The target is a cytoplasmic glycerophosphodiester phosphodiesterase from Lentisphaerota, or possibly one domain of it: MRFLHNGVTGHRGNPEEVPENTLPGFENAIALGVDFLETDVRESADHVLFLCHDATTGRTCGTDLVIAETEAAELRKLNAACGFAQGVSMPIPTLDELLALVASHSRIRLSLQPKCPAVGAICEAVKKVNLTNRIAFNDGNFDWIAEAKERIPEAVIFYDTYGIEQLEHGIGRAKAAGFHGIVAHKGSLTRERVDAVIAEGLEPGVWVVNDEAEMRRFFEMGVFRVYTDRPALALALKKEWKCAESPE

The starting design is a 64-residue minibinder: MERFPTLDDAIDAAREYFMEEEGISEEDIYYNPDLNLLMPRRGDEALFLYRDGDNYAFDLIDLP

Backbone model:
Amino acid sequence: MRFLHNGVTGHRGNPEEVPENTLPGFENAIALGVDFLETDVRESADHVLFLCHDATTGRTCGTDLVIAETEAAELRKLNAACGFAQGVSMPIPTLDELLALVASHSRIRLSLQPKCPAVGAICEAVKKVNLTNRIAFNDGNFDWIAEAKERIPEAVIFYDTYGIEQLEHGIGRAKAAGFHGIVAHKGSLTRERVDAVIAEGLEPGVWVVNDEAEMRRFFEMGVFRVYTDRPALALALKKEWKCAESPE
Amino acid sequence: MERFPTLDDAIDAAREYFMEEEGISEEDIYYNPDLNLLMPRRGDEALFLYRDGDNYAFDLIDLP
Repeated sequence: MRFLHNGVTGHRGNPEEVPENTLPGFENAIALGVDFLETDVRESADHVLFLCHDATTGRTCGTDLVIAETEAAELRKLNAACGFAQGVSMPIPTLDELLALVASHSRIRLSLQPKCPAVGAICEAVKKVNLTNRIAFNDGNFDWIAEAKERIPEAVIFYDTYGIEQLEHGIGRAKAAGFHGIVAHKGSLTRERVDAVIAEGLEPGVWVVNDEAEMRRFFEMGVFRVYTDRPALALALKKEWKCAESPE
Repeated sequence: MERFPTLDDAIDAAREYFMEEEGISEEDIYYNPDLNLLMPRRGDEALFLYRDGDNYAFDLIDLP
């Protein structure tokens, strides 16, 4: 399963080149040839699903609104490309807009990180566009990704882990739940722990890796599922590594 | 790297770091015990709290 096991992931699109969690950023990452897009899903006060990592809009939009306490009409007035370039405006996208973008392409896959308890609403949006075979979920909240797996049994599920104890305990939890892999913080992921994940039939991944030497080190460990803000670099290094190795 | 004898000591120190070094108001900081993260309401980073031998420490990490 090379495609599934070798997933360079454009973390929030391609933040190195285009503002995070924007439709132009996702389109840019698709054009680069990433294996997966990744995004963060939050719910507005009136239950519209938006793409934003933070609970509030200040960092990306310059105007600081609490997403869960703000109606969609107000959120849609904001510019998520704040500070990017003079005269450039990019609205905070909805999940429906990103799903439409993904549906317009034949192969790109999307990993959704729920940043809110509205997992049911997220799953219903995915089912409505018939994309359940190209959608993954990732998060550290085990109950939320377990709910996603229950609602969409064919969904690819990645368990995000932060520390060594969570990673080591998480291998058994993820396997028992029928999850596909673990995506660990780079500080917790050693060669021994990569081997332990693989030994249980899980795909190892790493987040967030933006340093070239670190990318090379993880590729040498057999970890190609790399969540990165620099997908162009990761793709170039992955191609270089594949040319040096015998294909399987 | 500073180490603390209890988790509560490490949490307190991590709060002080966010308040003093990042200028984040105390009301905008919360602890997530399920993930061992001290998190701001705004921002792309958190302080991850972990056990280091018989002590505790924290590191600044990017959020996924």

The site is formed largely by target loops, which present Arg12, His53, Lys115 and Tyr162, with His185 and Trp207 on neighboring strands. The binder meets it with its own loops, strands and C-terminal tail. All structures and binding outcomes here are computer predictions, not measurements. Each mutant carries substitutions in the binder and is compared with the baseline, the best design so far.

What happens when arginine 42 goes to threonine? This loop arginine forms a salt bridge with the target's Asp64. Predicted affinity is about the same, and the baseline stays. Thr42 hydrogen-bonds to the target's Thr56 and rests against Arg59, which may offset the lost bridge.

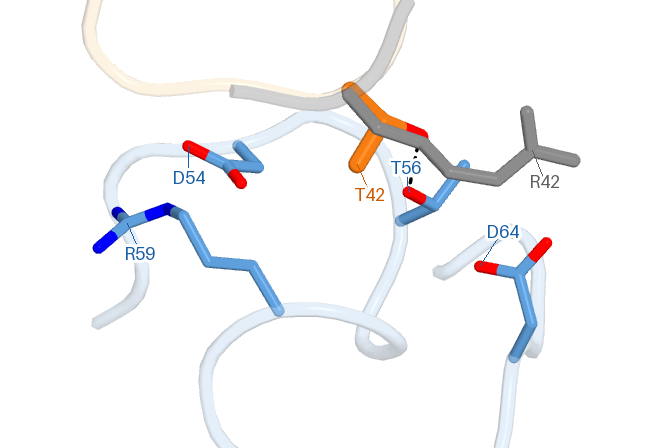
Arginine 42 to threonine near the target's Asp54, Thr56, Arg59 and Asp64, with the old side chain gray, the new one orange and target residues blue. Throughout, dashed lines are the polar contacts of just the one model drawn; only those that persist from model to model count as bonds in the text.

How about leucine 35 to methionine, aspartate 62 to glutamate and proline 64 to isoleucine? Loop residue Leu35 lies against the target's Gly140 and Tyr162, and Asp62, on a strand, grazes Trp207. The terminal Pro64 touches Tyr162 and Trp207 while its backbone hydrogen-bonds to His53 and Lys115.

Predicted affinity increases greatly, and this becomes the baseline. Ile64 keeps those contacts, adds a backbone hydrogen bond to the target's Tyr162 and reaches Asp160 and Tyr227. Met35 keeps leucine's partners, while Glu62 sits near the like-charged Asp229 of the target. A better-filled aromatic pocket at the tail is a plausible explanation, though no substitution is tested alone.

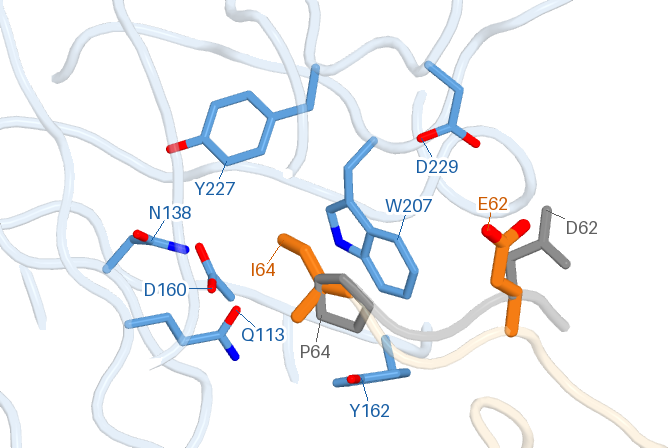
Proline 64 to isoleucine and aspartate 62 to glutamate, with the target's Asp160, Tyr162, Trp207, Tyr227 and Asp229.

What if leucine 49 goes to phenylalanine and isoleucine 64 to proline? Leu49, on a strand, has no lasting target contact, whereas Ile64 occupies that aromatic pocket. The mutant is predicted to bind far worse, with no reliable placement on the target. Proline presumably gives up isoleucine's reach, but the starting design docks with proline here, so Phe49 may also disturb the binder's fold.

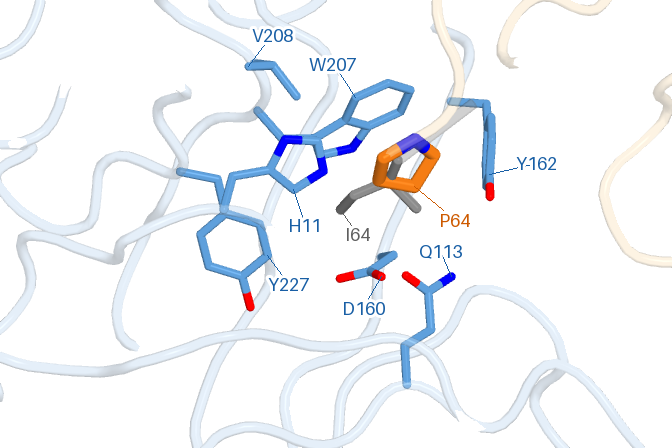
Isoleucine 64 to proline, with the target's Asp160, Tyr162, Trp207 and Tyr227.

What comes of asparagine 32 to serine, aspartate 34 to methionine and leucine 37 to phenylalanine? Asn32 has no steady partner, Asp34 brushes the target's Gly140, Phe142 and Gln166, and strand residue Leu37 leans on Tyr162. Predicted affinity decreases sharply, and the binding mode is uncertain. A ring at 37 might crowd the target's Tyr162, but the three effects cannot be separated.

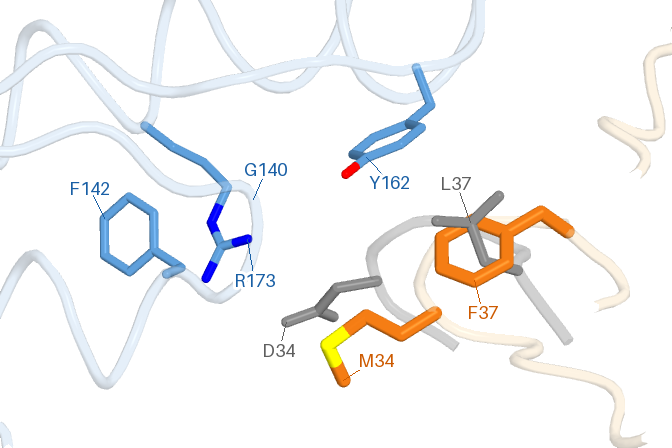
Aspartate 34 to methionine and leucine 37 to phenylalanine, with the target's Gly140, Phe142, Tyr162 and Arg173.

How do arginine 41 to glutamate, aspartate 44 to isoleucine and leucine 63 to glutamate fare? Arg41 contacts the target's Ala55, Thr56 and Val66 and pairs with Glu69, while Asp44 forms salt bridges with Arg12 and Arg59. In the tail, Leu63 lies against His53 and Tyr162, its backbone bonded to Arg12.

This mutant is predicted to bind worse. Glu41 only skims the target's Ala55, and Ile44 settles against Asp54 and Arg59. Glu63 gains a salt bridge to Lys115 and a backbone bond to His53 but loses leucine's packing. The new bonds apparently do not repay the combined losses.

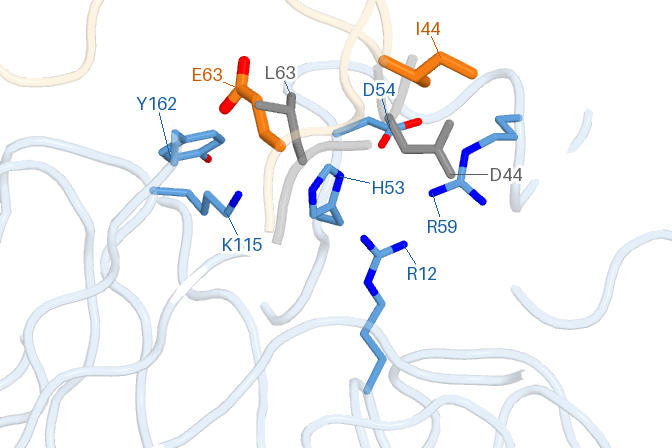
Leucine 63 to glutamate and aspartate 44 to isoleucine, with the target's Arg12, His53, Asp54, Arg59, Lys115 and Tyr162.

What does arginine 42 to threonine do on the current baseline? Here Arg42 rests against the target's Thr56. Predicted affinity decreases, so arginine stays. Thr42 again hydrogen-bonds to Thr56, but without its earlier Arg59 contact. The effect of this substitution seems to depend on its surroundings.

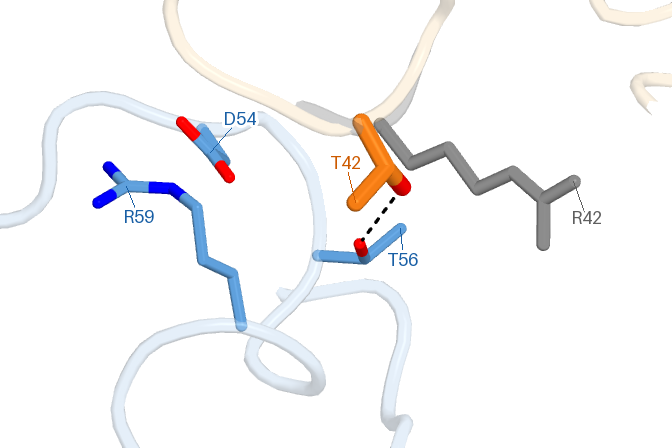
Arginine 42 to threonine, with the target's Asp54, Thr56 and Arg59.

And methionine 35 to isoleucine with leucine 37 to asparagine? Both old side chains touch the target's Tyr162, and Met35 also meets Gly140. The prediction is for much worse binding, with no dependable docked structure. Branching at 35 or a polar amide at 37 could spoil the nonpolar cover over that tyrosine.

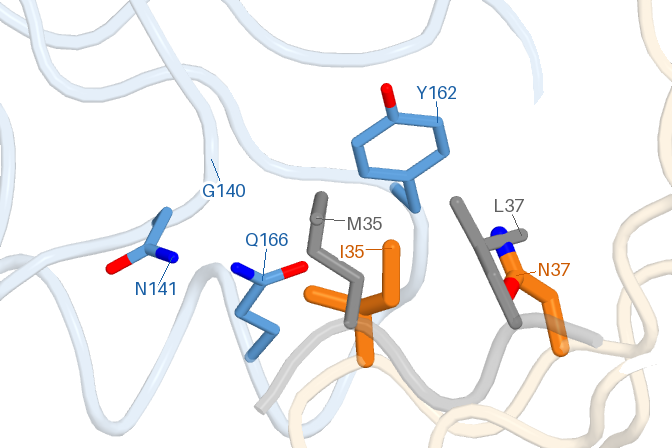
Methionine 35 to isoleucine and leucine 37 to asparagine, with the target's Gly140, Asn141, Tyr162 and Gln166.

What about phenylalanine 48 to leucine? This strand residue sits against the target's Tyr162 and Gly163. The mutant is predicted to bind better and becomes the baseline. Leu48 has the same partners, while the backbone of the binder's Leu63 gains a hydrogen bond to the target's His53. Elsewhere, the binder's Arg41 and Gly43 lose contacts with the target loop from Asp54 to Thr56. The smaller side chain may let the binder settle differently, though the contacts alone don't explain the gain.

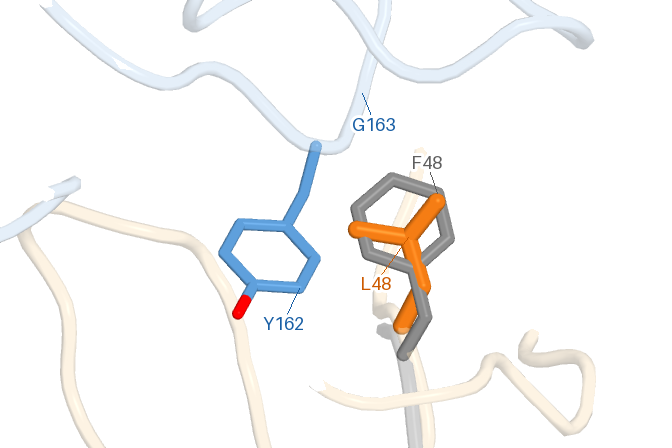
Phenylalanine 48 to leucine, with the target's Tyr162 and Gly163.

What follows from leucine 63 to asparagine? Leu63 lies against the target's His53 and Tyr162, with backbone hydrogen bonds to Arg12 and His53. Predicted affinity decreases steeply. Asn63 touches the target's Val208 instead, and the binder's Ile61 and Ile64 lose contacts involving Tyr162. Leucine probably helps hold the whole tail in position.

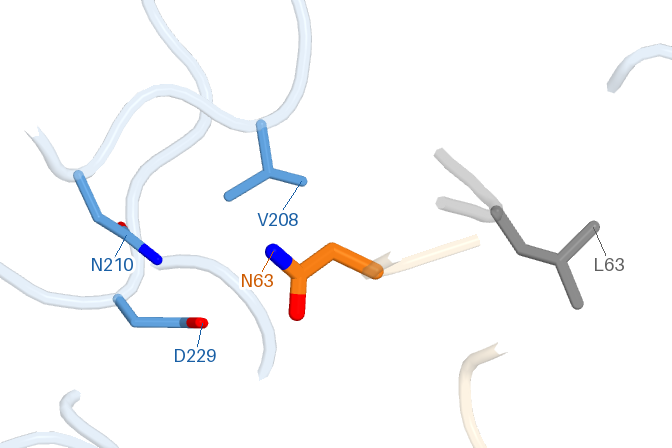
Leucine 63 to asparagine, with the old binder laid onto the new pose and the target's Val208, Asn210 and Asp229 shown.

What if aspartate 34 goes to leucine and methionine 35 to aspartate? In this baseline, Asp34 forms a salt bridge with the target's Arg173, and Met35 touches Gly140, Tyr162 and Gln166. The mutant is predicted to bind far worse and finds no convincing position. Shifting the acid along the loop probably costs the bridge while putting a charge where a nonpolar chain fits.

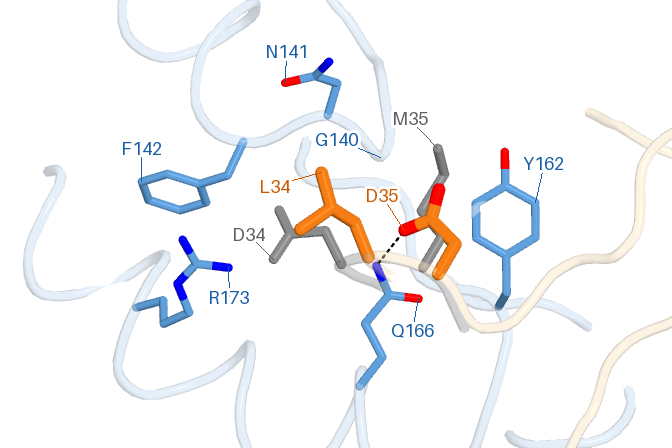
Aspartate 34 to leucine and methionine 35 to aspartate, with the target's Gly140, Tyr162, Gln166 and Arg173.

How about aspartate 34 to threonine and methionine 35 to leucine? The same Arg173 bridge and methionine contacts are in play. Predicted affinity decreases, so the baseline stands. Thr34 merely grazes the target's Gly140 and Asn141, and Leu35 keeps Gly140 and Tyr162 but misses Gln166. Either the lost charge or the shorter reach could be responsible.

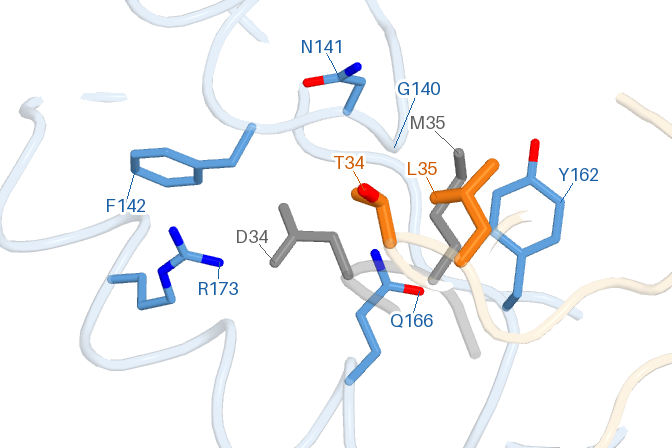
Aspartate 34 to threonine and methionine 35 to leucine, with the target's Gly140, Asn141, Tyr162, Gln166 and Arg173.

What happens with arginine 42 to threonine plus aspartate 44 to isoleucine? Arg42 touches the target's Thr56 and pairs with Asp64, while Asp44 pairs with Arg59. Predicted affinity increases, and both substitutions join the baseline. Thr42 nestles against the target's Ala55 and Thr56, and Ile44 against His53 and Arg59. Close packing may be worth more here than salt bridges, which often add little when exposed to water. Thr42 alone did not help earlier baselines, but Ile44 is never tested alone, so the credit stays with the pair.

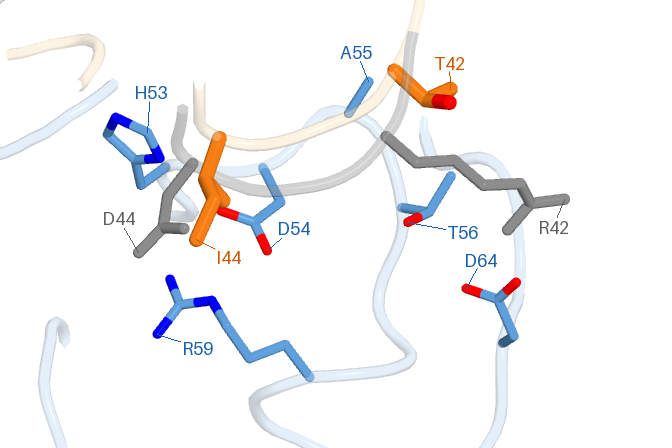
Arginine 42 to threonine and aspartate 44 to isoleucine, with the target's His53, Ala55, Thr56, Arg59 and Asp64.

How does leucine 63 to serine fare? Leu63 now touches the target's Tyr162 and bonds to His53 through its backbone. The mutant is predicted to bind worse. Ser63 keeps that bond and adds another to His53, but loses Tyr162. As with glutamate and asparagine, a polar group seems a poor substitute for leucine's nonpolar bulk.

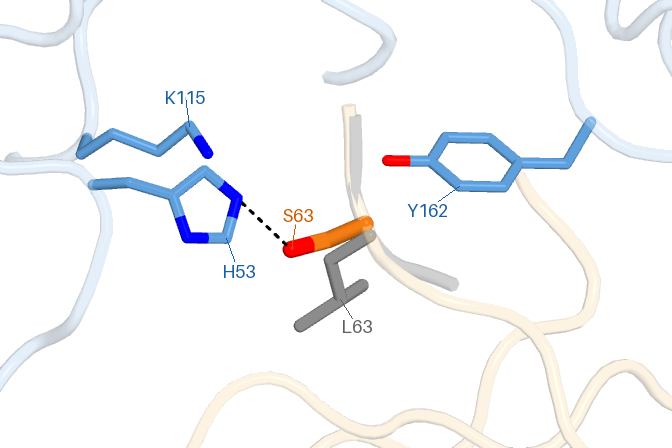
Leucine 63 to serine, with the target's His53, Lys115 and Tyr162.

What does glutamate 16 to arginine do? Glu16 is on the binder's first helix and has no persistent target contact. Predicted affinity is essentially unchanged, and the substitution is not kept. Arg16 finds no partner either, which likely explains why reversing the charge matters so little.

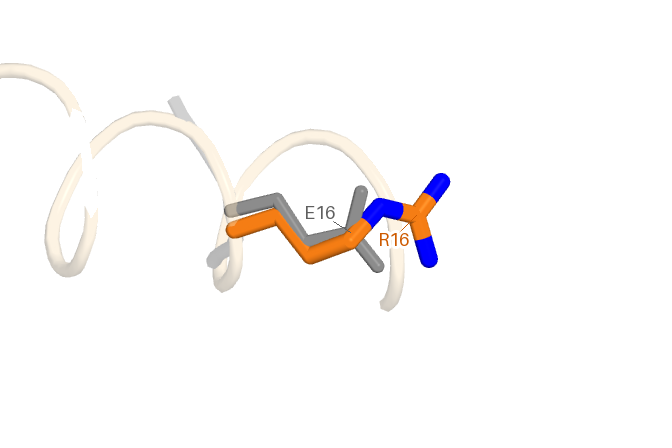
Glutamate 16 to arginine, with no target residue close enough to draw.

What about isoleucine 44 to phenylalanine, leucine 48 to methionine and glutamate 62 to methionine? Ile44 lies against the target's His53 and Arg59, Leu48 against Gly163, and Glu62 against Trp207. Predicted affinity decreases. Phe44 trades His53 for Asp54, Met48 trades Gly163 for Tyr162, and Met62 only brushes Tyr162 and Trp207. All three are nonpolar, so shape may be the problem, though no single culprit can be named.

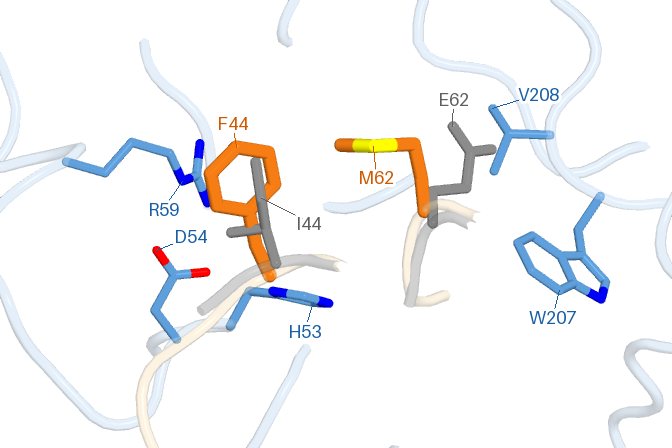
Isoleucine 44 to phenylalanine and glutamate 62 to methionine, with the target's His53, Asp54, Arg59 and Trp207.

And glutamate 22 to tyrosine? Glu22, also on the first helix, makes no regular contact with the target. Predicted binding holds about level, and the baseline stays. Tyr22 likewise has no steady partner, so its ring presumably has nothing to contribute.

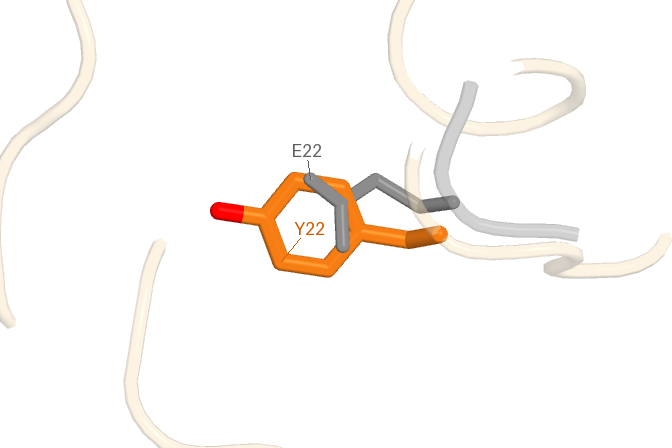
Glutamate 22 to tyrosine, with no target residue near enough to show.

The best design overall carries Met35, Thr42, Ile44, Leu48, Glu62 and Ile64, and is predicted to bind far better than the start, with a confidently modelled interface: MERFPTLDDAIDAAREYFMEEEGISEEDIYYNPDMNLLMPRTGIEALLLYRDGDNYAFDLIELI

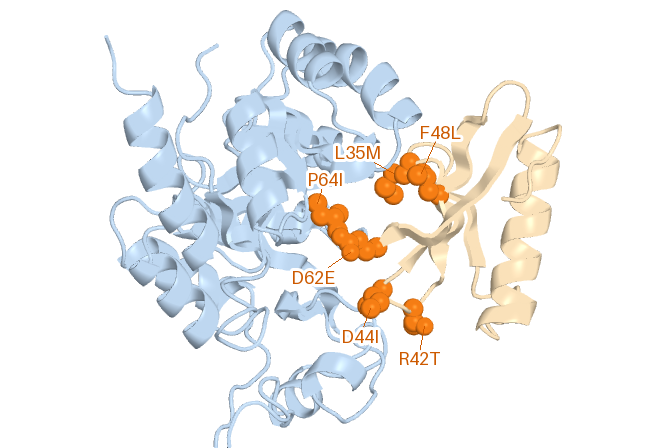
The final complex, with the target pale blue, the binder pale orange and side chains that differ from the start as orange spheres.

The predictions favor a binder that surrounds the target's Tyr162 with aliphatic side chains, here Met35, Leu37, Ile61, Leu63 and Ile64. The tail appears central: Ile64 sits among the target's Tyr162, Trp207 and Tyr227, Glu62 lies against Trp207, and the tail's backbone hydrogen-bonds to His53, Lys115 and Tyr162. Single substitutions give the clearest evidence, favoring leucine over polar residues at 63 and over phenylalanine at 48.

Around that core, the predictions favor Thr42 and Ile44 together against the target's His53 to Arg59 stretch, and are consistent with keeping Asp34 opposite Arg173. Polar residues at 63 are best avoided. So, on the weaker evidence of combined substitutions, are polar residues at 35 or 37, phenylalanine at 37 or 44, and proline at 64. Helix positions 16 and 22 show no predicted benefit from the changes tried.